Antibody substitutions against a STAS domain-containing protein

A histidine in the C-terminal loop marked the binding site on this STAS domain-containing protein from the Rhizobium/Agrobacterium group, with strands and a short helix lying beside it. The binder was an antibody Fv, numbered sequentially along each chain.

Target: MVPEILTLPSSLSIRGITAAHESLLDALKTNKAVTIDIPADAHADLSFIQLIEASRVYARTEGKYVTLMKPASQSVLDTLRRGGFLNDMDEASRLFWLHGKEIQ

Starting Fv: VH: QVQLQQPGAELVKPGASVRLSCKASGYTSKNGSIYWVRQRPGQGLQSIGGIDLESSSTNFNERFKTKATLTVDKSSSIAYLQLNSLTSEDSAVYYCTRLLNVDGIKLLDYWGQGTLVTVSA VL: DIQMTQTTSSLSASLGDRVTISCRASQDIGFHINWYQQKPDGTVKLLIYYGVNFGSGVSSRFSGSGSGTDYSLTIKNLEQEDIATYFCQQFNELPLTFGGGTKLEIK

The two are predicted to dock like this:
Amino acid sequence: MVPEILTLPSSLSIRGITAAHESLLDALKTNKAVTIDIPADAHADLSFIQLIEASRVYARTEGKYVTLMKPASQSVLDTLRRGGFLNDMDEASRLFWLHGKEIQ
Amino acid sequence: QVQLQQPGAELVKPGASVRLSCKASGYTSKNGSIYWVRQRPGQGLQSIGGIDLESSSTNFNERFKTKATLTVDKSSSIAYLQLNSLTSEDSAVYYCTRLLNVDGIKLLDYWGQGTLVTVSA
Amino acid sequence: DIQMTQTTSSLSASLGDRVTISCRASQDIGFHINWYQQKPDGTVKLLIYYGVNFGSGVSSRFSGSGSGTDYSLTIKNLEQEDIATYFCQQFNELPLTFGGGTKLEIK
Repeated sequence: MVPEILTLPSSLSIRGITAAHESLLDALKTNKAVTIDIPADAHADLSFIQLIEASRVYARTEGKYVTLMKPASQSVLDTLRRGGFLNDMDEASRLFWLHGKEIQ
Repeated sequence: QVQLQQPGAELVKPGASVRLSCKASGYTSKNGSIYWVRQRPGQGLQSIGGIDLESSSTNFNERFKTKATLTVDKSSSIAYLQLNSLTSEDSAVYYCTRLLNVDGIKLLDYWGQGTLVTVSA
Repeated sequence: DIQMTQTTSSLSASLGDRVTISCRASQDIGFHINWYQQKPDGTVKLLIYYGVNFGSGVSSRFSGSGSGTDYSLTIKNLEQEDIATYFCQQFNELPLTFGGGTKLEIK
């Protein structure tokens, strides 16, 4: 088993989200493990965060692995903060999004 | 942030026992497993076993089942590794580390500085 | 127990070089592998987990790869701070087991 590395586009908001959703769904349906690589310059909004969180639920339900190759960039971290995701973050989410890094 | 504090060194005699401490701080709930690893001089890392700080459940490497005992003081968040019937072969650095086990991934993400145990007559 | 083997125990390279450290498992571990760095002072740090994911604060100069029984850690653009011993560790089965380590020296 080898994780499928899925590199996402830099536009991860309204216009880009459908393509990202389809790519991620296809990768998770055909692979037991998917590693998501978010470009450092990616523009992401709350819809992207919700897509990723839904993918984590799907993977958990199906006995699959989904990981983030790099810790959330500052842009993604800011979106997580604005959406309230950093409040009382559990350890699984802290590993997934922050790779164990403490929240500032 | 997670921090694991260990004493720097212990000097013990052959045949004695020693109890090594690992004080955990910065833990959030549900990630309270402390894992122990030893490193003999010039050698690699060898798993001893772990203990959950909340439940006190243990998991040992079978090779250490009679050599080692794991306990925890929940009120102080200190994990203990007791080593019995020490010989010179037990001289090593003993690390405590946090075992994170979530979503099918197991890793050791925070490490103490290690305690050097020297067994000498 | 799953045995992890790092056949290269010591490796010497120059600043700016690219080096690859190999690790072989005694059975297929399904990419259930982590990498650790032990500095000369004994401090240990998680570098890579689940084969490819970066540990907290780890430079993108490090990368993990491999499949089945054969895995590698690659370090690009070697820096003085990379002087350390590197260990692979499997988590496919208990007990967790480590490779023997590869000591990296800068010449």

All structures and binding outcomes here were computed, not measured. In the starting model, light CDR-L2 and the adjoining Y49 lay along target Y65, T67, M69 and H99, while heavy CDR-H3 reached target E91, A92 and L95. Each variant was compared with the reference, the best design so far, initially this Fv.

(1) Carrying light V52W + light S56Q, the binder was predicted to bind less well than the reference. Valine had touched target T35; tryptophan hydrogen-bonded to it and spread over V2, P3 and I5. Light Q56 added a bond to the target G100 backbone. These extra contacts did not explain the decline.

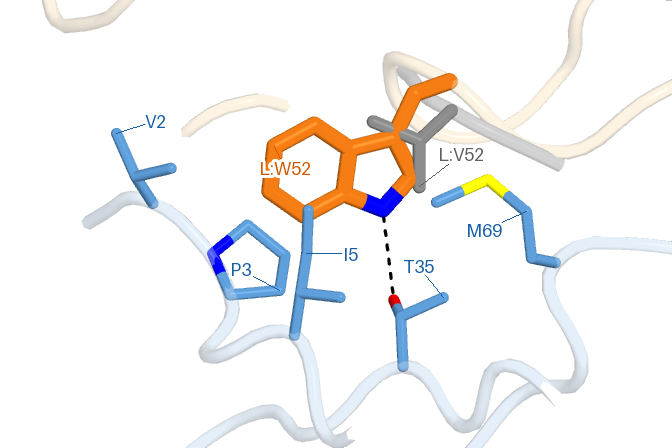
Light V52W near target V2, P3, I5 and T35, with the old side chain gray, the new one orange and target residues blue. Dashes in these pictures mark polar contacts in a single prediction; the text goes by what most predictions agree on, which may be fewer bonds.

(2) In simulations, heavy N101S + heavy V102Q was predicted to bind more favorably and became the reference. Position 101 had no lasting target contact either way. Glutamine kept valine's contacts with target A92 and L95 and reached E91, plausibly suiting a patch that mixes greasy and charged groups. The gain came despite losing the salt bridge from heavy R98 to target E91.

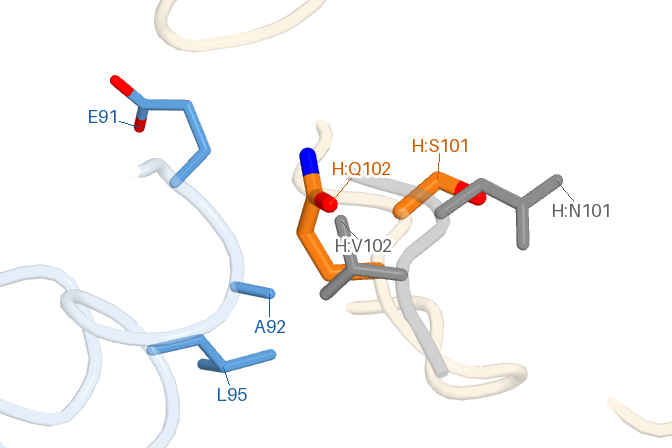
Heavy V102Q and N101S near target E91, A92 and L95.

(3) Variant heavy G104A + light N53G behaved as a severely compromised binder in the model, which could not place it reliably. Light N53 had hydrogen-bonded to target T67, which a glycine cannot do through a side chain. Heavy G104 had only grazed target Y65, but alanine may have restricted the CDR-H3 backbone.

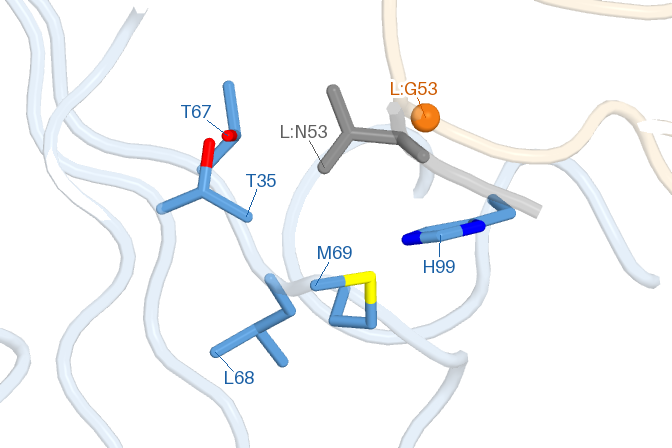
Light N53G near target T35, T67 and M69.

(4) The predicted outcome of heavy Y110E + light Y49D was a large loss of binding, with no dependable complex. Heavy Y110 had been peripheral, whereas light Y49 had covered target L95 and hydrogen-bonded to H99. A short, charged aspartate was probably a poor substitute against that partly hydrophobic surface.

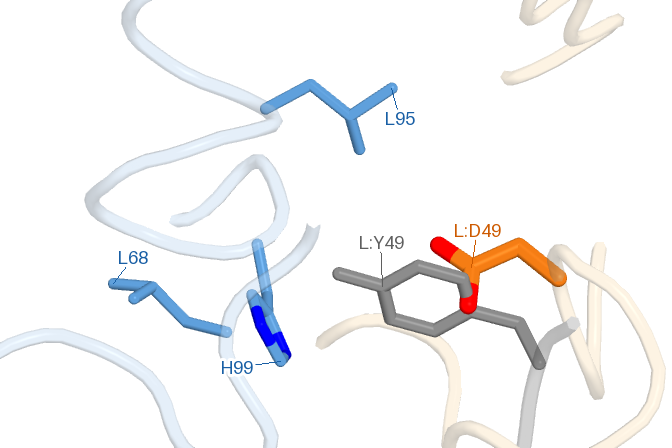
Light Y49D near target L68, L95 and H99.

(5) With light F31W + light F54D, predicted binding was greatly impaired and the docking uncertain. Light F31 had rested against target V2 and P3. Light F54 had lain over target M69 and K70, its backbone bonding to M69 and H99. Aspartate removed that nonpolar cover, although the bulkier tryptophan may also have contributed.

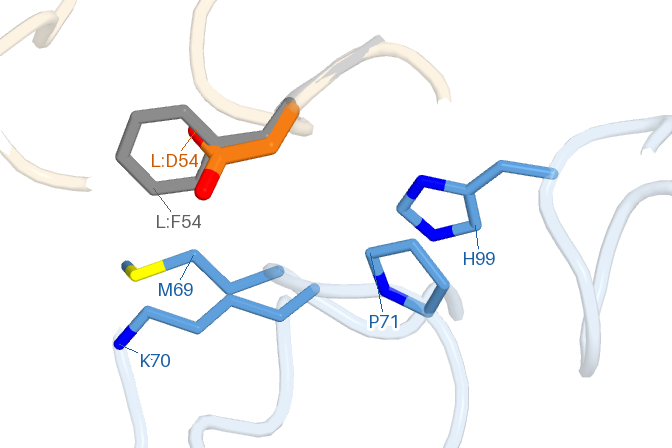
Light F54D near target M69, K70, P71 and H99.

(6) The light G30D + light F31L variant was predicted to bind more favorably and was carried forward. In CDR-L1, aspartate formed a salt bridge with target K32 where glycine had made no stable contact. Leucine retained target P3 but gave up V2, so the new charge pair seemed the likelier source of the gain.

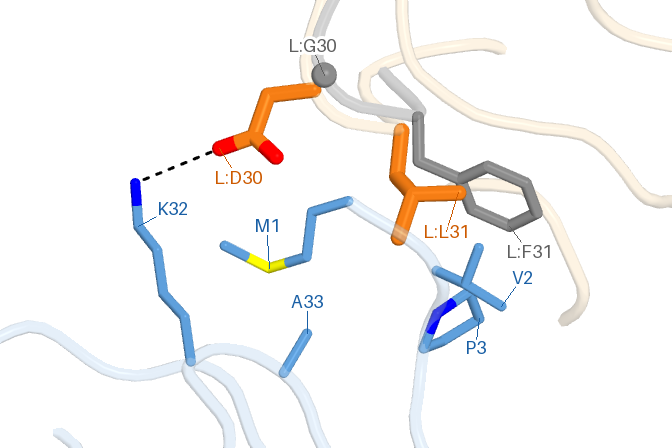
Light F31L and G30D near target V2, P3 and K32.

(7) Heavy I105Y + light S56N behaved as a much weaker binder in the prediction, without a credible arrangement on the target. Heavy I105 had contacted target Y65 and L95, and a tyrosine may not have fitted there. Light S56 had only skirted the site.

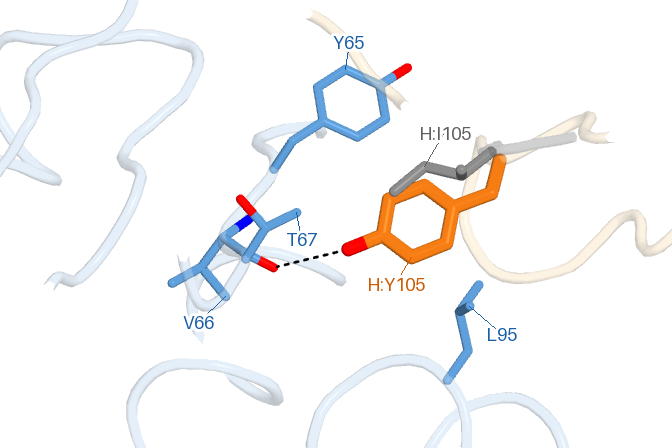
Heavy I105Y near target Y65, T67 and L95.

(8) The computed result of light Y49T + light Y50M was a steep loss of binding, and no reliable complex emerged. Light Y49 had engaged target L95 and H99, while light Y50 had leaned against target Y65 and T67. Removing both rings probably stripped the interface of a broad, flat contact surface.

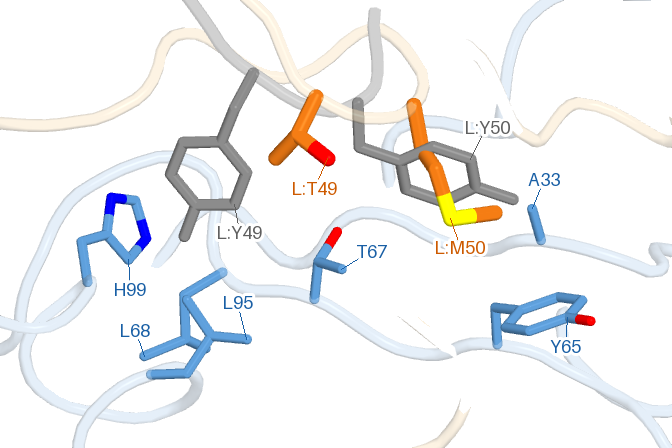
Light Y50M and Y49T near target Y65, T67, L95 and H99.

(9) Carrying heavy D103E + light V52F + light F54Y + light S56A, the binder was markedly impaired in predicted binding. Heavy E103 kept the salt bridge to target R60, light Y54 kept phenylalanine's contacts, and position 56 stayed marginal. Light F52 lost target T35, and heavy S29 lost a hydrogen bond to target E91. These modest changes did not readily account for so large a drop.

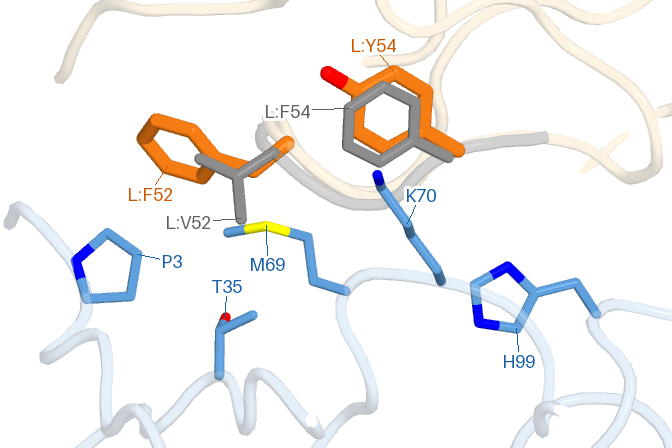
Light F54Y and V52F near target P3, T35, M69 and K70.

(10) In simulations, heavy D109E + light F54L was predicted to bind far less favorably than the reference. The longer glutamate formed a salt bridge with target R94, but heavy R98 also came near that like charge. Light L54 preserved the backbone bonds yet no longer covered target M69 and K70, suggesting that the ring mattered.

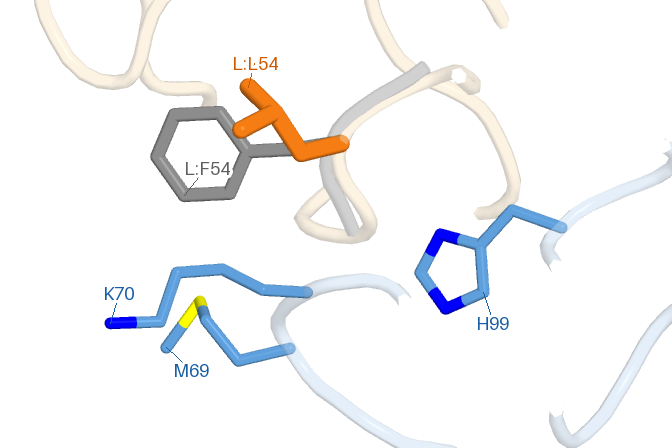
Light F54L near target M69, K70 and H99.

(11) Variant heavy D103P + light F54L behaved as a badly compromised binder in the model. Leucine again lost the side-chain contacts with target M69 and K70. Proline gave up the salt bridge to target R60 and may have reshaped CDR-H3, since heavy Q102 lost target E91 and heavy I105 lost target L95.

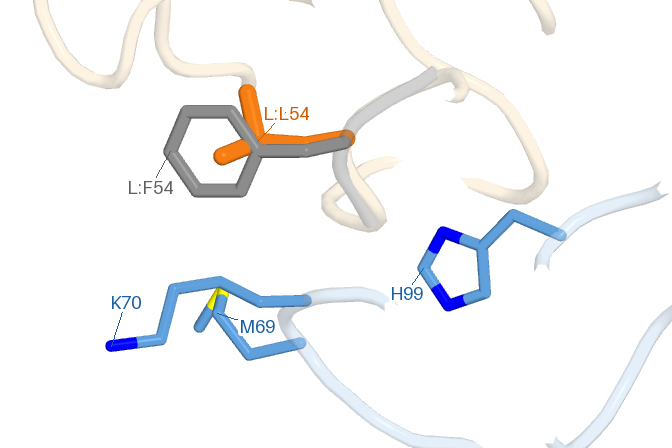
Light F54L beside target M69, K70 and H99.

(12) The predicted outcome of heavy D103N + light L31F + light G51V + light F54Y was a gain in binding, making this the reference. Heavy N103 traded the target R60 salt bridge for a hydrogen bond to the A92 backbone. The restored light F31 touched target V2, P3 and A33, light V51 newly met P3, and light Y54 kept the ring's contacts. Light G66 also formed a backbone bond with target M1. Closer fit around the target's N-terminus plausibly helped, but no substitution was isolated.

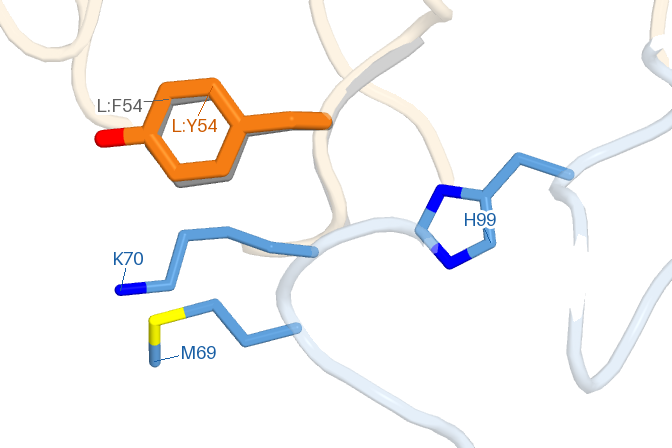
Light F54Y near target M69, K70 and H99.

(13) With heavy S29R + heavy Q102R + light Y50V + light N53I, predicted binding was severely impaired and the placement unreliable. Both arginines replaced residues touching target E91, so complementary charge was apparently not enough. The light substitutions removed the ring against target A33 and Y65 and the amide bonded to T67.

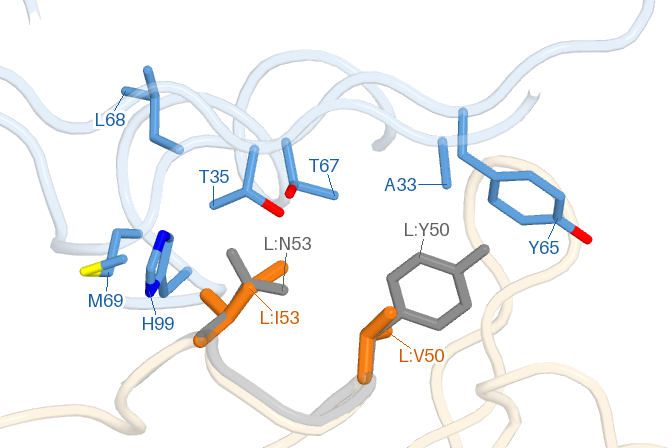
Light N53I and Y50V, laid onto the earlier design's pose, near target A33, Y65 and T67.

(14) The heavy L100Y + light Y49H variant was computed to bind much less favorably. Where leucine had scarcely reached the target, heavy Y100 hydrogen-bonded to target E91 and contacted L95 and G100. Light H49 still bonded to target H99. However, heavy N103 lost target A92, so the added bulk may have displaced a useful part of CDR-H3.

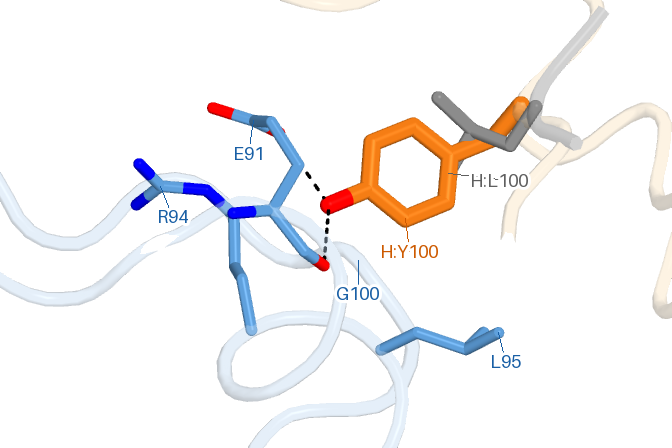
Heavy L100Y near target E91, R94, L95 and G100.

(15) Light D30T + light Y50V behaved as a far poorer binder in the prediction. Neutral threonine lost the salt bridge to target K32. Valine, much shorter than tyrosine, left target A33 and Y65 and merely brushed P3. Either loss could have driven the decline.

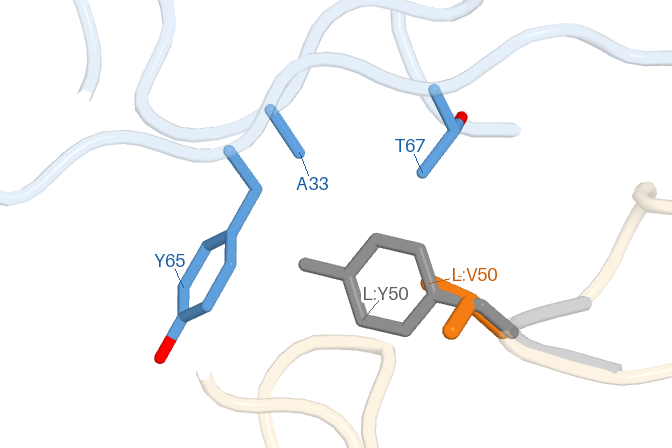
Light Y50V near target A33, Y65 and T67.

(16) The computed result of light Y50P + light S56E was a large loss of binding, with no trustworthy complex. Proline removed the aromatic contact with target A33 and Y65 and probably constrained CDR-L2. Any attraction between the glutamate and nearby target K101 did not compensate.

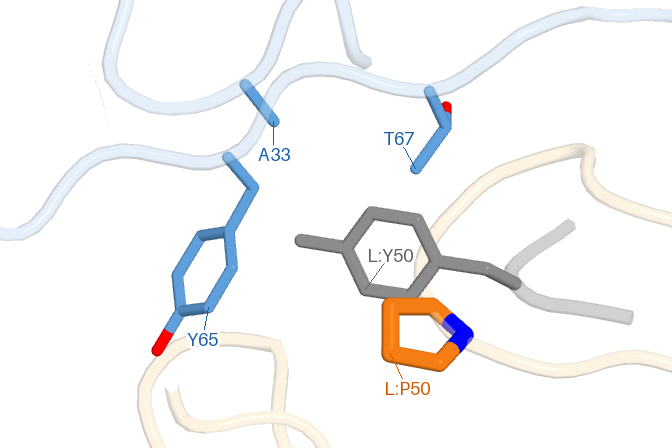
Light Y50P near target A33, Y65 and T67.

(17) Carrying heavy I105T + light D30T, the binder was greatly impaired in modelled binding. Heavy T105 still touched target L95, though with a smaller, more polar side chain. Light T30 again forfeited the target K32 salt bridge, and light H32 lost its hydrogen bond to target Y65.

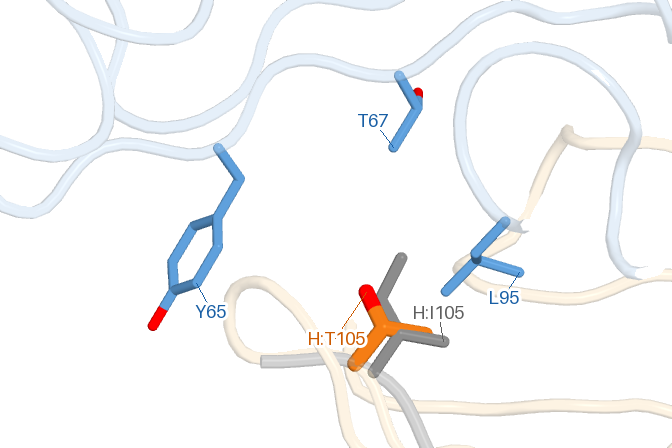
Heavy I105T near target Y65, T67 and L95.

(18) In simulations, heavy T28K + heavy Q102N + light N53F + light Y54L was predicted to bind far less favorably and could not be positioned with confidence. Heavy T28 had hydrogen-bonded to target E102, and heavy Q102 had spanned target E91, A92 and L95. The light substitutions removed the amide at target T67 and the ring over M69 and K70. Blame could not be apportioned among them.

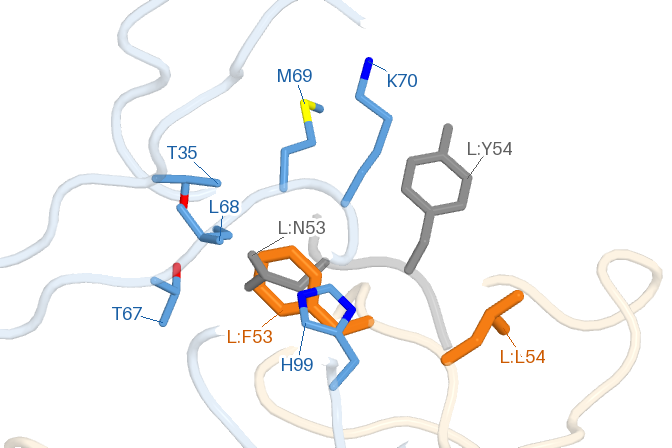
Light N53F and Y54L near target T67, M69, K70 and H99.

The best design was variant 12, predicted to bind far better than the start through a confidently modelled interface. It carried heavy N101S + V102Q + D103N and light G30D + G51V + F54Y.

Final Fv: VH: QVQLQQPGAELVKPGASVRLSCKASGYTSKNGSIYWVRQRPGQGLQSIGGIDLESSSTNFNERFKTKATLTVDKSSSIAYLQLNSLTSEDSAVYYCTRLLSQNGIKLLDYWGQGTLVTVSA VL: DIQMTQTTSSLSASLGDRVTISCRASQDIDFHINWYQQKPDGTVKLLIYYVVNYGSGVSSRFSGSGSGTDYSLTIKNLEQEDIATYFCQQFNELPLTFGGGTKLEIK

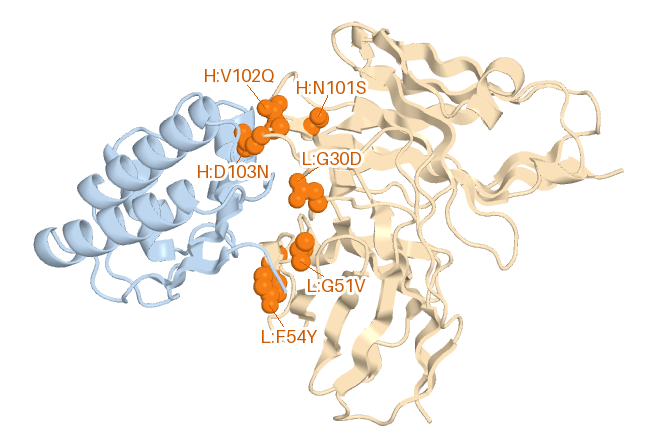
The final complex, with the target pale blue, the binder pale orange and side chains differing from the start as orange spheres.

Because substitutions always came in groups, each preference is an inference. The predictions favored a largely aromatic light-chain surface: Y49 against target H99, Y50 against target A33 and Y65, and phenylalanine or tyrosine at 54 over target M69 and K70. They also favored the light N53 amide at target T67, an acid at light 30 facing target K32, and hydrophobic light F31, V51 and V52 around target P3. On the heavy chain, they favored the neutral amides Q102 and N103 along the target helix bearing E91 and A92, with I105 against target L95.

The predictions argued against removing the rings at light 49, 50 and 54, or enlarging light 52, heavy 100 or heavy 105 into aromatics. No variant that changed light S56 improved, and extra contacts alone did not ensure better predicted binding.